Scientist: The target is a nucleotidyltransferase domain-containing protein from Desulfurobacterium.

Target sequence: MPLDLSVDREKEEQFLEELRRIVLDLLSKKDCRVFLFGSRARGDYRRSSDADVAVEGLSEEEFRKFKALLEELVEESSIPFTVDVVNLRRVSDSLKEEILKEGVRWK

Starting binder: QIDVEELIRAYIIARRAYRKVRREIKKKEEEGSDSEELKELKRIKEILKRILKDLKRIFYDNGLDEILKALNQL

Predicted structure:
């Protein structure tokens, strides 16, 4: 796995843990699955990389509200990357396979 | 050498713009609008998110984390 030596891995992981906590707090009472995927799950991210989060088990309305609130909280926080949120039910089969293969289960 | 006052000003302006655009999008969605104006506002919101991300990186890279946290409480 190539390493980007300009990246402070410890600090990036602290930011990612802050994101994880926000997500889990928002979804604490929902019966759903949550995965981190993409470069931050694989470990080959750059400083500019978004955090990619997939969720399964929310209604369409629940997902829309969760996504909007999560994006708001992240943008209002000190986290220096954006979050991309996808509904696992709505992604392509190939992306779903990627998420299930490479993803890190958060919930 | 970073100009901290200009960094703070830029962040405040971008954060205020982001909040304003977000509010306008919400208002138009509640009105049931699906206009080209709404699509443009959403594009502007995405640009502002990127700007805010980049500015946060500048605070972080210059050891200004606590200032950033304080600004986020305004």
């Amino acid at each position: 796995m190539p390493l980007d030596l300009s990246v402070d891995r410890e600090k990036e992981e602290q930011f990612l843990e802050e994101l994880r906590r926000i997500v889990l707090d928002l979804l604490s009472k929902k019966d759903c699955r949550v995965f981190l995927f993409g470069s931050r799950a694989r470990g080959d991210y750059r400083r500019s990389s978004d955090a990619d989060v997939a969720v399964e088990g929310l209604s369409e309305e629940e997902f829309r509200k969760f996504k909007a609130l999560l994006e708001e909280l992240v943008e209002e926080s000190s986290i220096p990357f954006t979050v991309d949120v996808v509904n696992l039910r709505r992604v392509s089969d190939s992306l779903k396979e990627e998420i299930l293969k490479e993803g890190v289960r958060w919930k | 050498q970073i100009d901290v006052e200009e960094l703070i000003r830029a962040y405040i302006i971008a954060r205020r713009a982001y909040r304003k655009v977000r509010r306008e999008i919400k208002k138009k969605e509640e009105e049931g609008s699906d206009s080209e104006e709404l699509k443009e506002l959403k594009r502007i919101k995405e640009i502002l998110k990127r700007i805010l991300k980049d500015l946060k990186r500048i605070f972080y890279d210059n050891g200004l984390d606590e200032i950033l946290k304080a600004l986020n409480q305004l």

Colleague: All structures and binding effects here are model predictions, so experiments might show something different.

Scientist: The first design changes the binder's L to F at position 52 and D to E at position 61. L52 only grazes the target's E75, while D61 forms a salt bridge with its R47. What happens?

Colleague: The predicted effect is strongly negative. F52 stays marginal and E61 keeps the bridge, but the binder's R57 and N72 each lose a hydrogen bond. The larger side chains may disturb the fit, though either could be responsible.

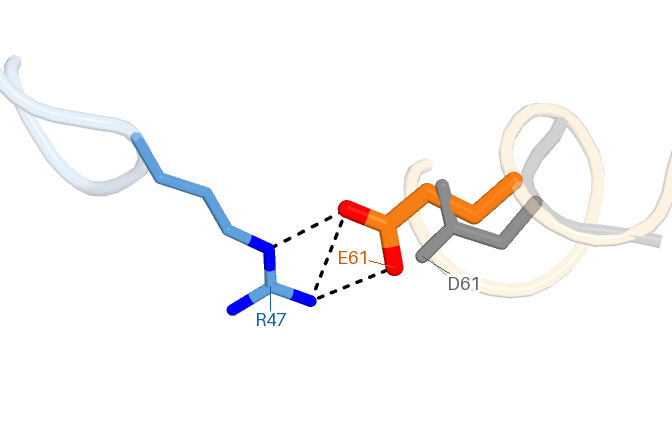
D to E at position 61 beside the target's R47, with the old side chain gray, the new one orange and target residues blue. Dashes in these pictures mark polar contacts in a single prediction; the text goes by what most predictions agree on, which may be fewer bonds.

Scientist: Back on the starting binder, what about L to A at position 68? This third-helix leucine rests against the target's S78.

Colleague: That is expected to reduce affinity sharply. Alanine makes no lasting contact, and the binder's nearby N72 loses its hydrogen bond to S78. Leucine's bulk probably helps seat the helix against this target loop.

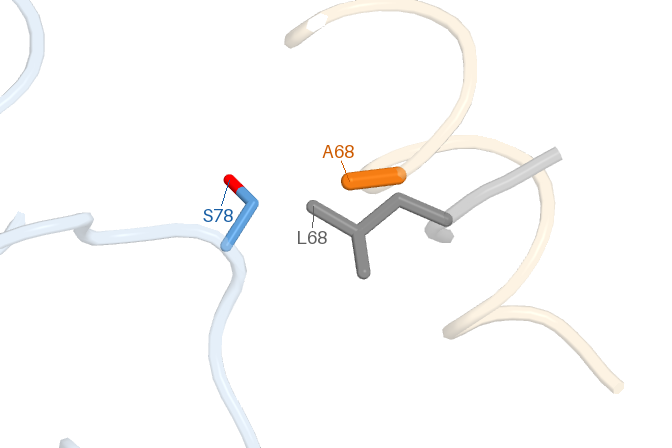
L to A at position 68, with the target's S78.

Scientist: And D to W at position 61 with K to L at position 69? D61 pairs with the target's R47, and K69 just brushes its S78.

Colleague: Predicted binding is greatly reduced from the start. W61 lies against R47 without the salt bridge, and L69 remains peripheral. The binder's R57 also loses its bridge to the target's E12. Lost charge pairing is a plausible cause, though the replacements are not separated.

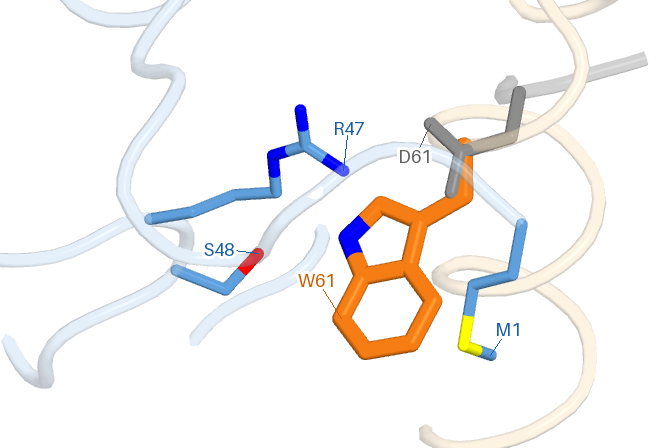
D to W at position 61, with the target's M1, R47 and S48.

Scientist: Take R to N at position 57 and Y to Q at position 60, in the second helix. R57 bridges to the target's E12 and hydrogen-bonds to the backbone of R47 and P80; Y60 touches the target's K11 and F15.

Colleague: The effect is predicted to be very negative, and no reliable bound arrangement emerges. Two smaller polar side chains may leave too much of this surface uncovered.

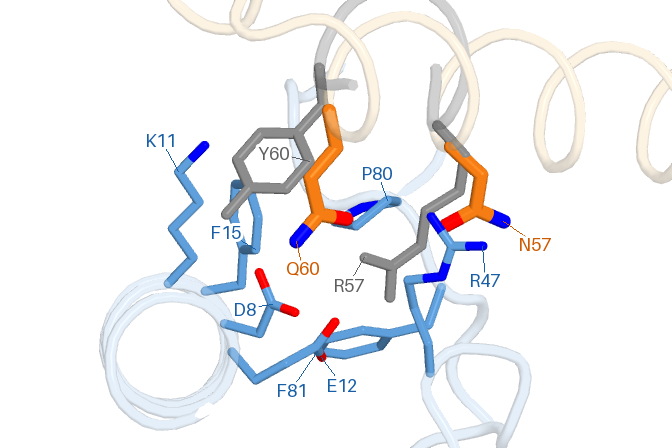
R to N at position 57 and Y to Q at position 60, near the target's E12, F15, R47 and P80.

Scientist: What of R to S at position 22 and K to I at position 53? R22, in the first helix, bridges to the target's E72 and E76, and K53 leans on its F81.

Colleague: Predicted binding falls far below the start, and the binder's placement is too uncertain to describe contacts. Serine cannot replace arginine's salt bridges, which may matter, but isoleucine could contribute too.

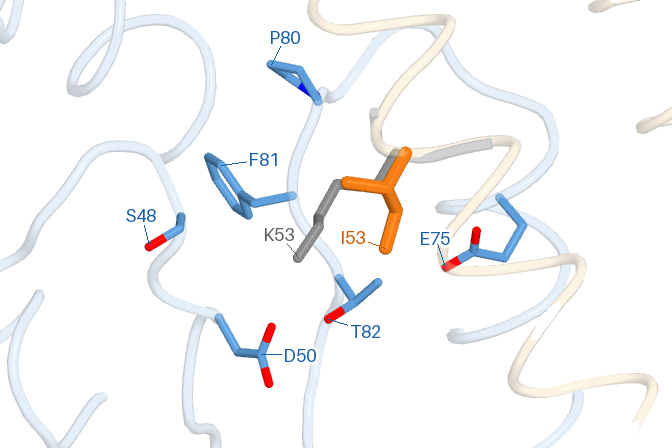
K to I at position 53, overlaid on the earlier pose, near the target's P80, F81 and T82.

Scientist: Next is K to R at position 45 with N to V at position 72. K45 has no stable target contact; N72 hydrogen-bonds to the target's S78 and the backbone of S77.

Colleague: Predicted binding is improved, and this becomes the running best. V72 sits against both serines, while R45 still has no steady partner. The binder's Y60 gains a hydrogen bond to S78 and contact with the target's P80. Snug packing may suit this loop better than asparagine's bonds, although valine's share is not isolated.

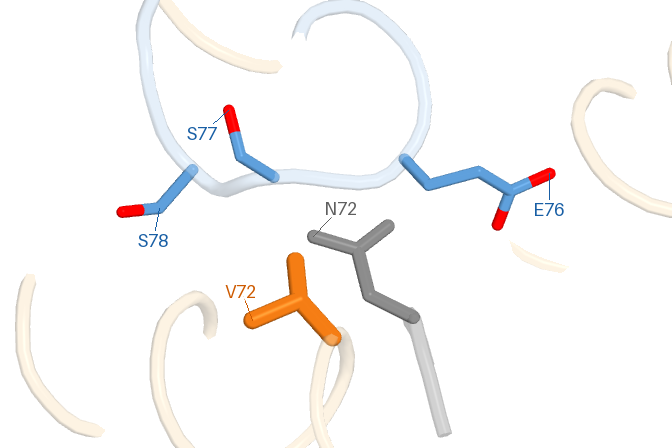
N to V at position 72, with the target's E76, S77 and S78.

Scientist: On that background, how do K to T at position 53 and R to Y at position 57 fare? K53 touches the target's P80 and F81. R57 pairs with its E12 but lies near the positive R40 and R47.

Colleague: The pair is expected to enhance affinity, so both join the running best. T53 hydrogen-bonds to the backbone of P80. Y57 hydrogen-bonds to E12 and lies against E12, R47 and P80. Tyrosine plausibly fills the site without arginine's charge repulsion, but threonine may also help.

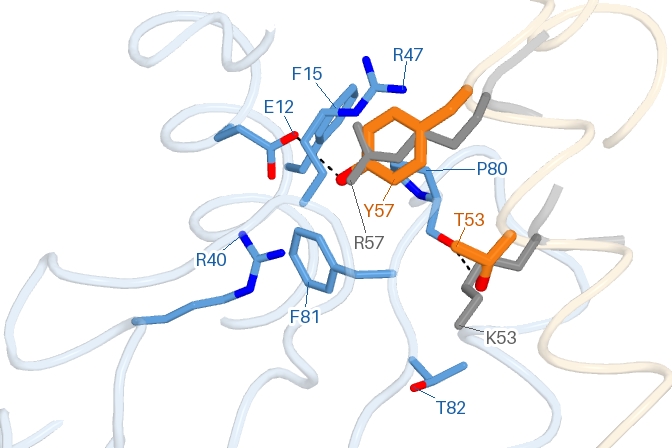
R to Y at position 57 and K to T at position 53, near the target's E12, R40, R47 and P80.

Scientist: What about E to S at position 66, a third-helix residue with no persistent target contact?

Colleague: Predicted binding is essentially unchanged. Serine finds no partner either, which probably explains it. The running best keeps E66.

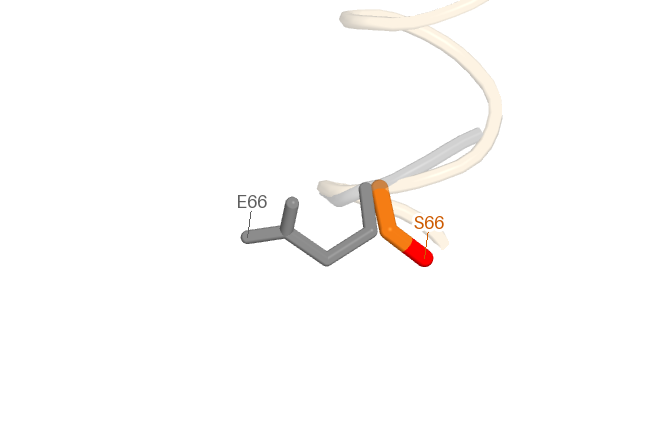
E to S at position 66, with no target residue close enough to draw.

Scientist: Consider K to R at position 56 with Y to E at position 60. K56 hydrogen-bonds to the target's backbone at V74, E75, S77 and I79. Y60 touches its F15 and P80 and bonds to S78.

Colleague: A large reduction in affinity is predicted against the running best. The binder shifts, and R56 bonds to the backbone of P80 instead. E60 gains a salt bridge to the target's K11 but loses S78. Lysine's compact charged tip may fit that cluster of backbone oxygens better than arginine's broad one, though losing tyrosine could matter as much.

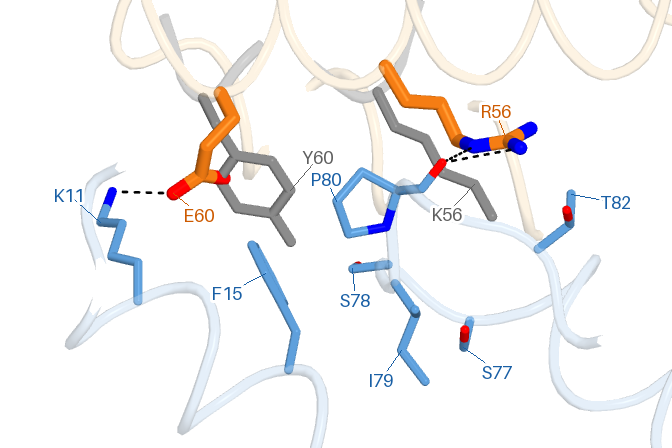
K to R at position 56 and Y to E at position 60, near the target's K11, S78, I79 and P80.

Scientist: And D to W at position 61 by itself? The aspartate still pairs with the target's R47.

Colleague: The predicted effect is heavily negative. Tryptophan touches the target's S6 and R47, but the salt bridge goes, and the binder's T53 loses its hold on P80. Since glutamate kept the bridge yet also fared poorly in its paired design, both short length and negative charge may count here.

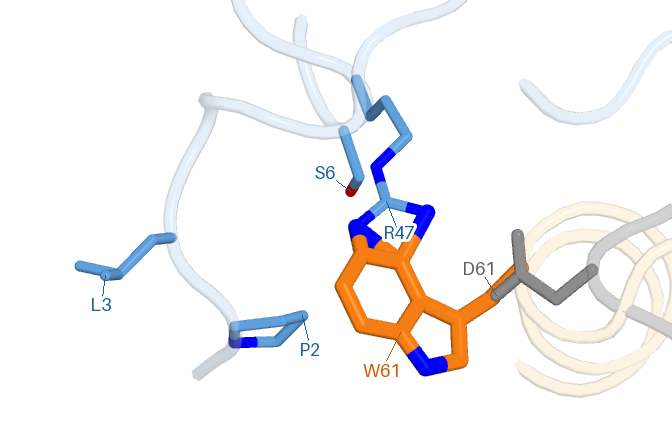
D to W at position 61, with the target's P2, L3, S6 and R47.

Scientist: Another design combines Y to K at position 18 with Y to E at position 60. Y18 rests on the target's E75, and Y60 spans its F15, S78 and P80.

Colleague: Predicted binding is much reduced, so neither is kept. K18 gains a salt bridge to E75, but E60 gives up S78 and P80 and sits near the target's negative D8. The binder's K56 also loses its bond to V74. Glutamate at 60 is a likely culprit, having appeared in two poor designs, though never alone.

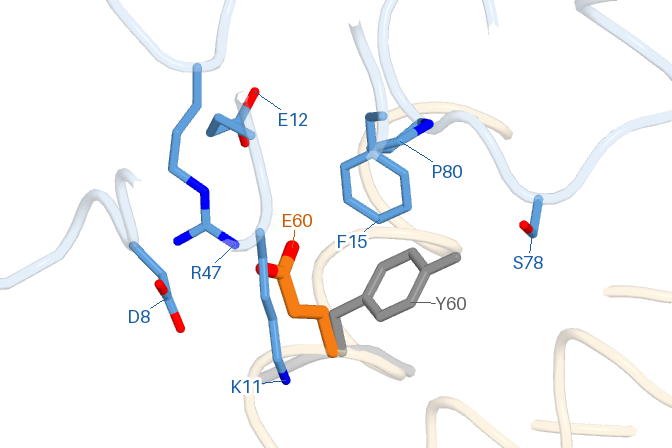
Y to E at position 60, near the target's D8, K11, F15 and S78.

Scientist: What does Y to V at position 18 do alone, where that first-helix ring meets the target's E75?

Colleague: Its predicted effect is positive, making this the running best. Valine keeps the contact, and three binder residues gain salt bridges: R22 and R45 to E75, and K26 to the target's E72. Removing the ring probably gives these long basic side chains access to the acidic helix.

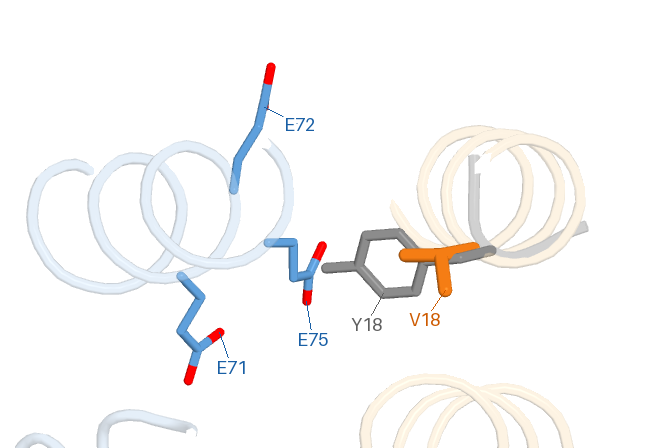
Y to V at position 18, with the target's E71, E72 and E75.

Scientist: From there, take K to M at position 49 and Y to I at position 60. K49 touches the target's E75 and T82; Y60 covers F15 and P80 and bonds to S78.

Colleague: These are expected to reduce affinity. Both retain their packing partners, but isoleucine cannot hydrogen-bond to S78, and methionine removes a positive charge near E75. Either loss could explain why the running best stands.

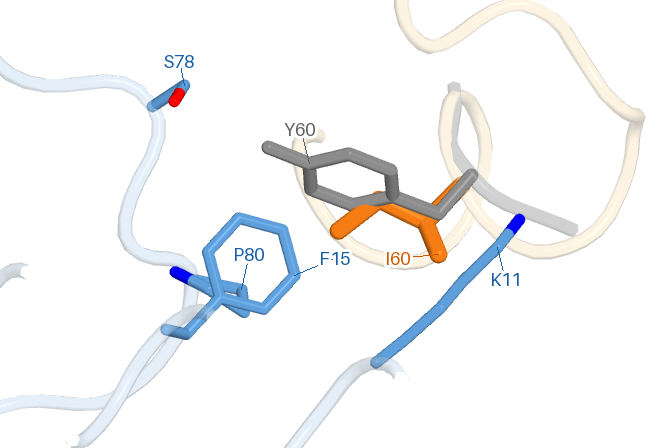
Y to I at position 60, with the target's K11, F15, S78 and P80.

Scientist: How about R to I at position 19 and R to Y at position 22? R19 bridges to the target's E76, and R22 to its E72, E75 and E76.

Colleague: Predicted binding is reduced, so both arginines stay. I19 touches E76 and Y22 touches the target's E71, E72 and E75, but their salt bridges are gone, as are those from the binder's K26 and R45. Surface contact seems a poor substitute for charge along this acidic helix.

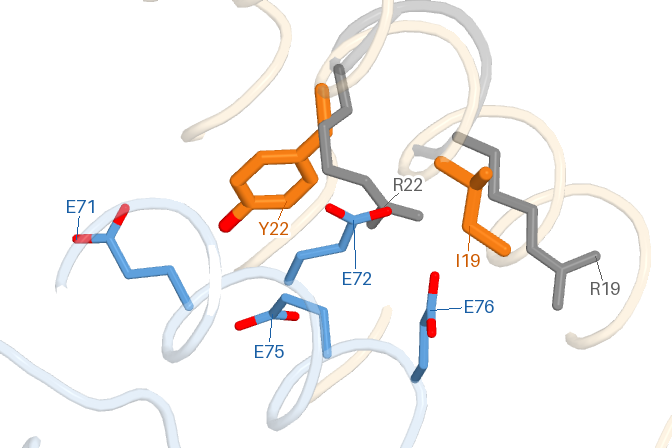
R to Y at position 22 and R to I at position 19, with the target's E71, E72, E75 and E76.

Scientist: Suppose we have V to N at position 18 and Y to W at position 60. V18 contacts the target's E75, while Y60 touches F15 and P80 and bonds to both the side chain and backbone of S78.

Colleague: The predicted effect is negative relative to the running best. N18 hydrogen-bonds to E75. W60 keeps F15 and the backbone bond, but loses P80 and the serine's side chain. Tyrosine's shape and hydroxyl may fit better, although asparagine could share the blame.

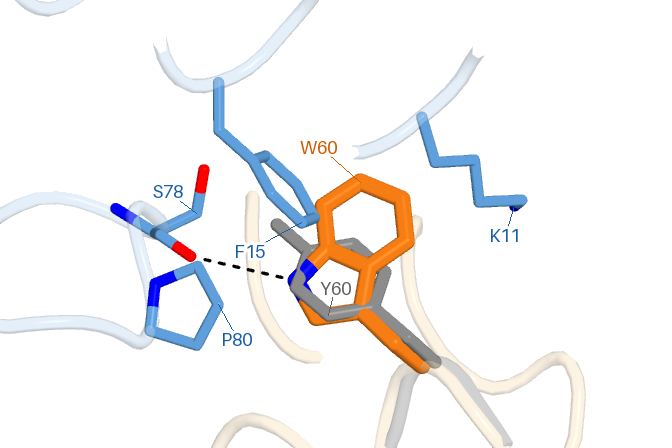
Y to W at position 60, with the target's K11, F15, S78 and P80.

Scientist: And L to K at position 68, where leucine lies against the target's S78?

Colleague: Affinity is expected to drop steeply. K68 hydrogen-bonds to S78, but the binder's Y60 loses its bond to that residue's backbone. Together with the alanine result, this suggests the position needs nonpolar bulk.

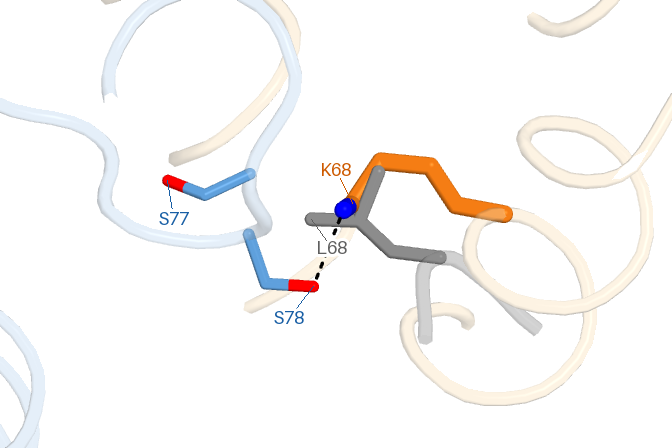
L to K at position 68, with the target's S77 and S78.

Scientist: What about L to H at position 52 with Y to N at position 57? L52 hardly reaches the target's E75; Y57 bonds to its E12 and lies against R47 and P80.

Colleague: Predicted binding is severely reduced. H52 remains marginal, and N57 only bonds to the backbone of P80. Asparagine is probably too short to span the site, though histidine might also disturb the binder's own packing.

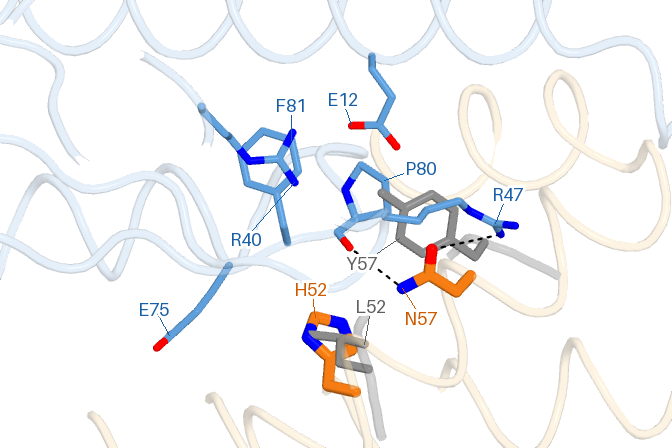
Y to N at position 57 and L to H at position 52, near the target's E12, R47, E75 and P80.

Scientist: Which design is best overall?

Colleague: The one carrying V18, R45, T53, Y57 and V72. It has a confidently modelled interface and much better predicted binding than the start.

Final binder: QIDVEELIRAYIIARRAVRKVRREIKKKEEEGSDSEELKELKRIREILKRILTDLKYIFYDNGLDEILKALVQL

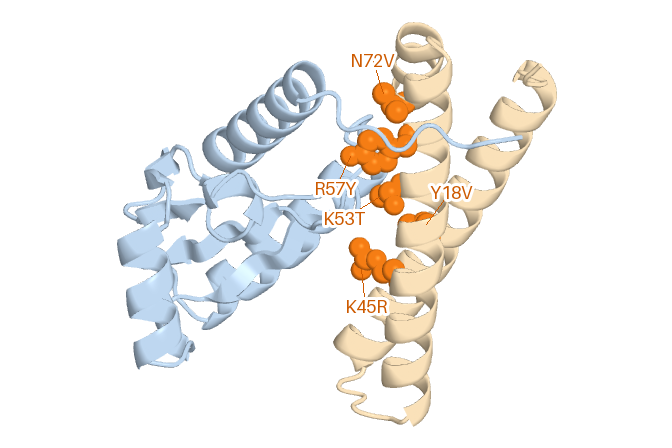
The final complex, with the target pale blue, the binder pale orange and side chains that differ from the start as orange spheres.

Scientist: So what does this target want from a binder?

Colleague: Facing the target's E72, E75 and E76, the predictions favor positive side chains at binder positions 19, 22, 26 and 45, with a small valine at 18 leaving them room. Around the target's loop from S77 to F81, they favor K56 for backbone hydrogen bonds, T53 for close contact, and nonpolar L68 and V72 against the serines.

They also favor tyrosines that combine packing with hydrogen bonding: Y57 against the target's E12, R47 and P80, and Y60 against its F15, S78 and P80. A short, acidic D61 suits the target's R47.

They argue against shrinking or charging position 68, enlarging 61, making 60 acidic, shortening 57 or stripping the first helix's arginines. The clearest evidence concerns positions 18, 61 and 68, where replacements appear alone; the other preferences are inferred from pairs or from contacts.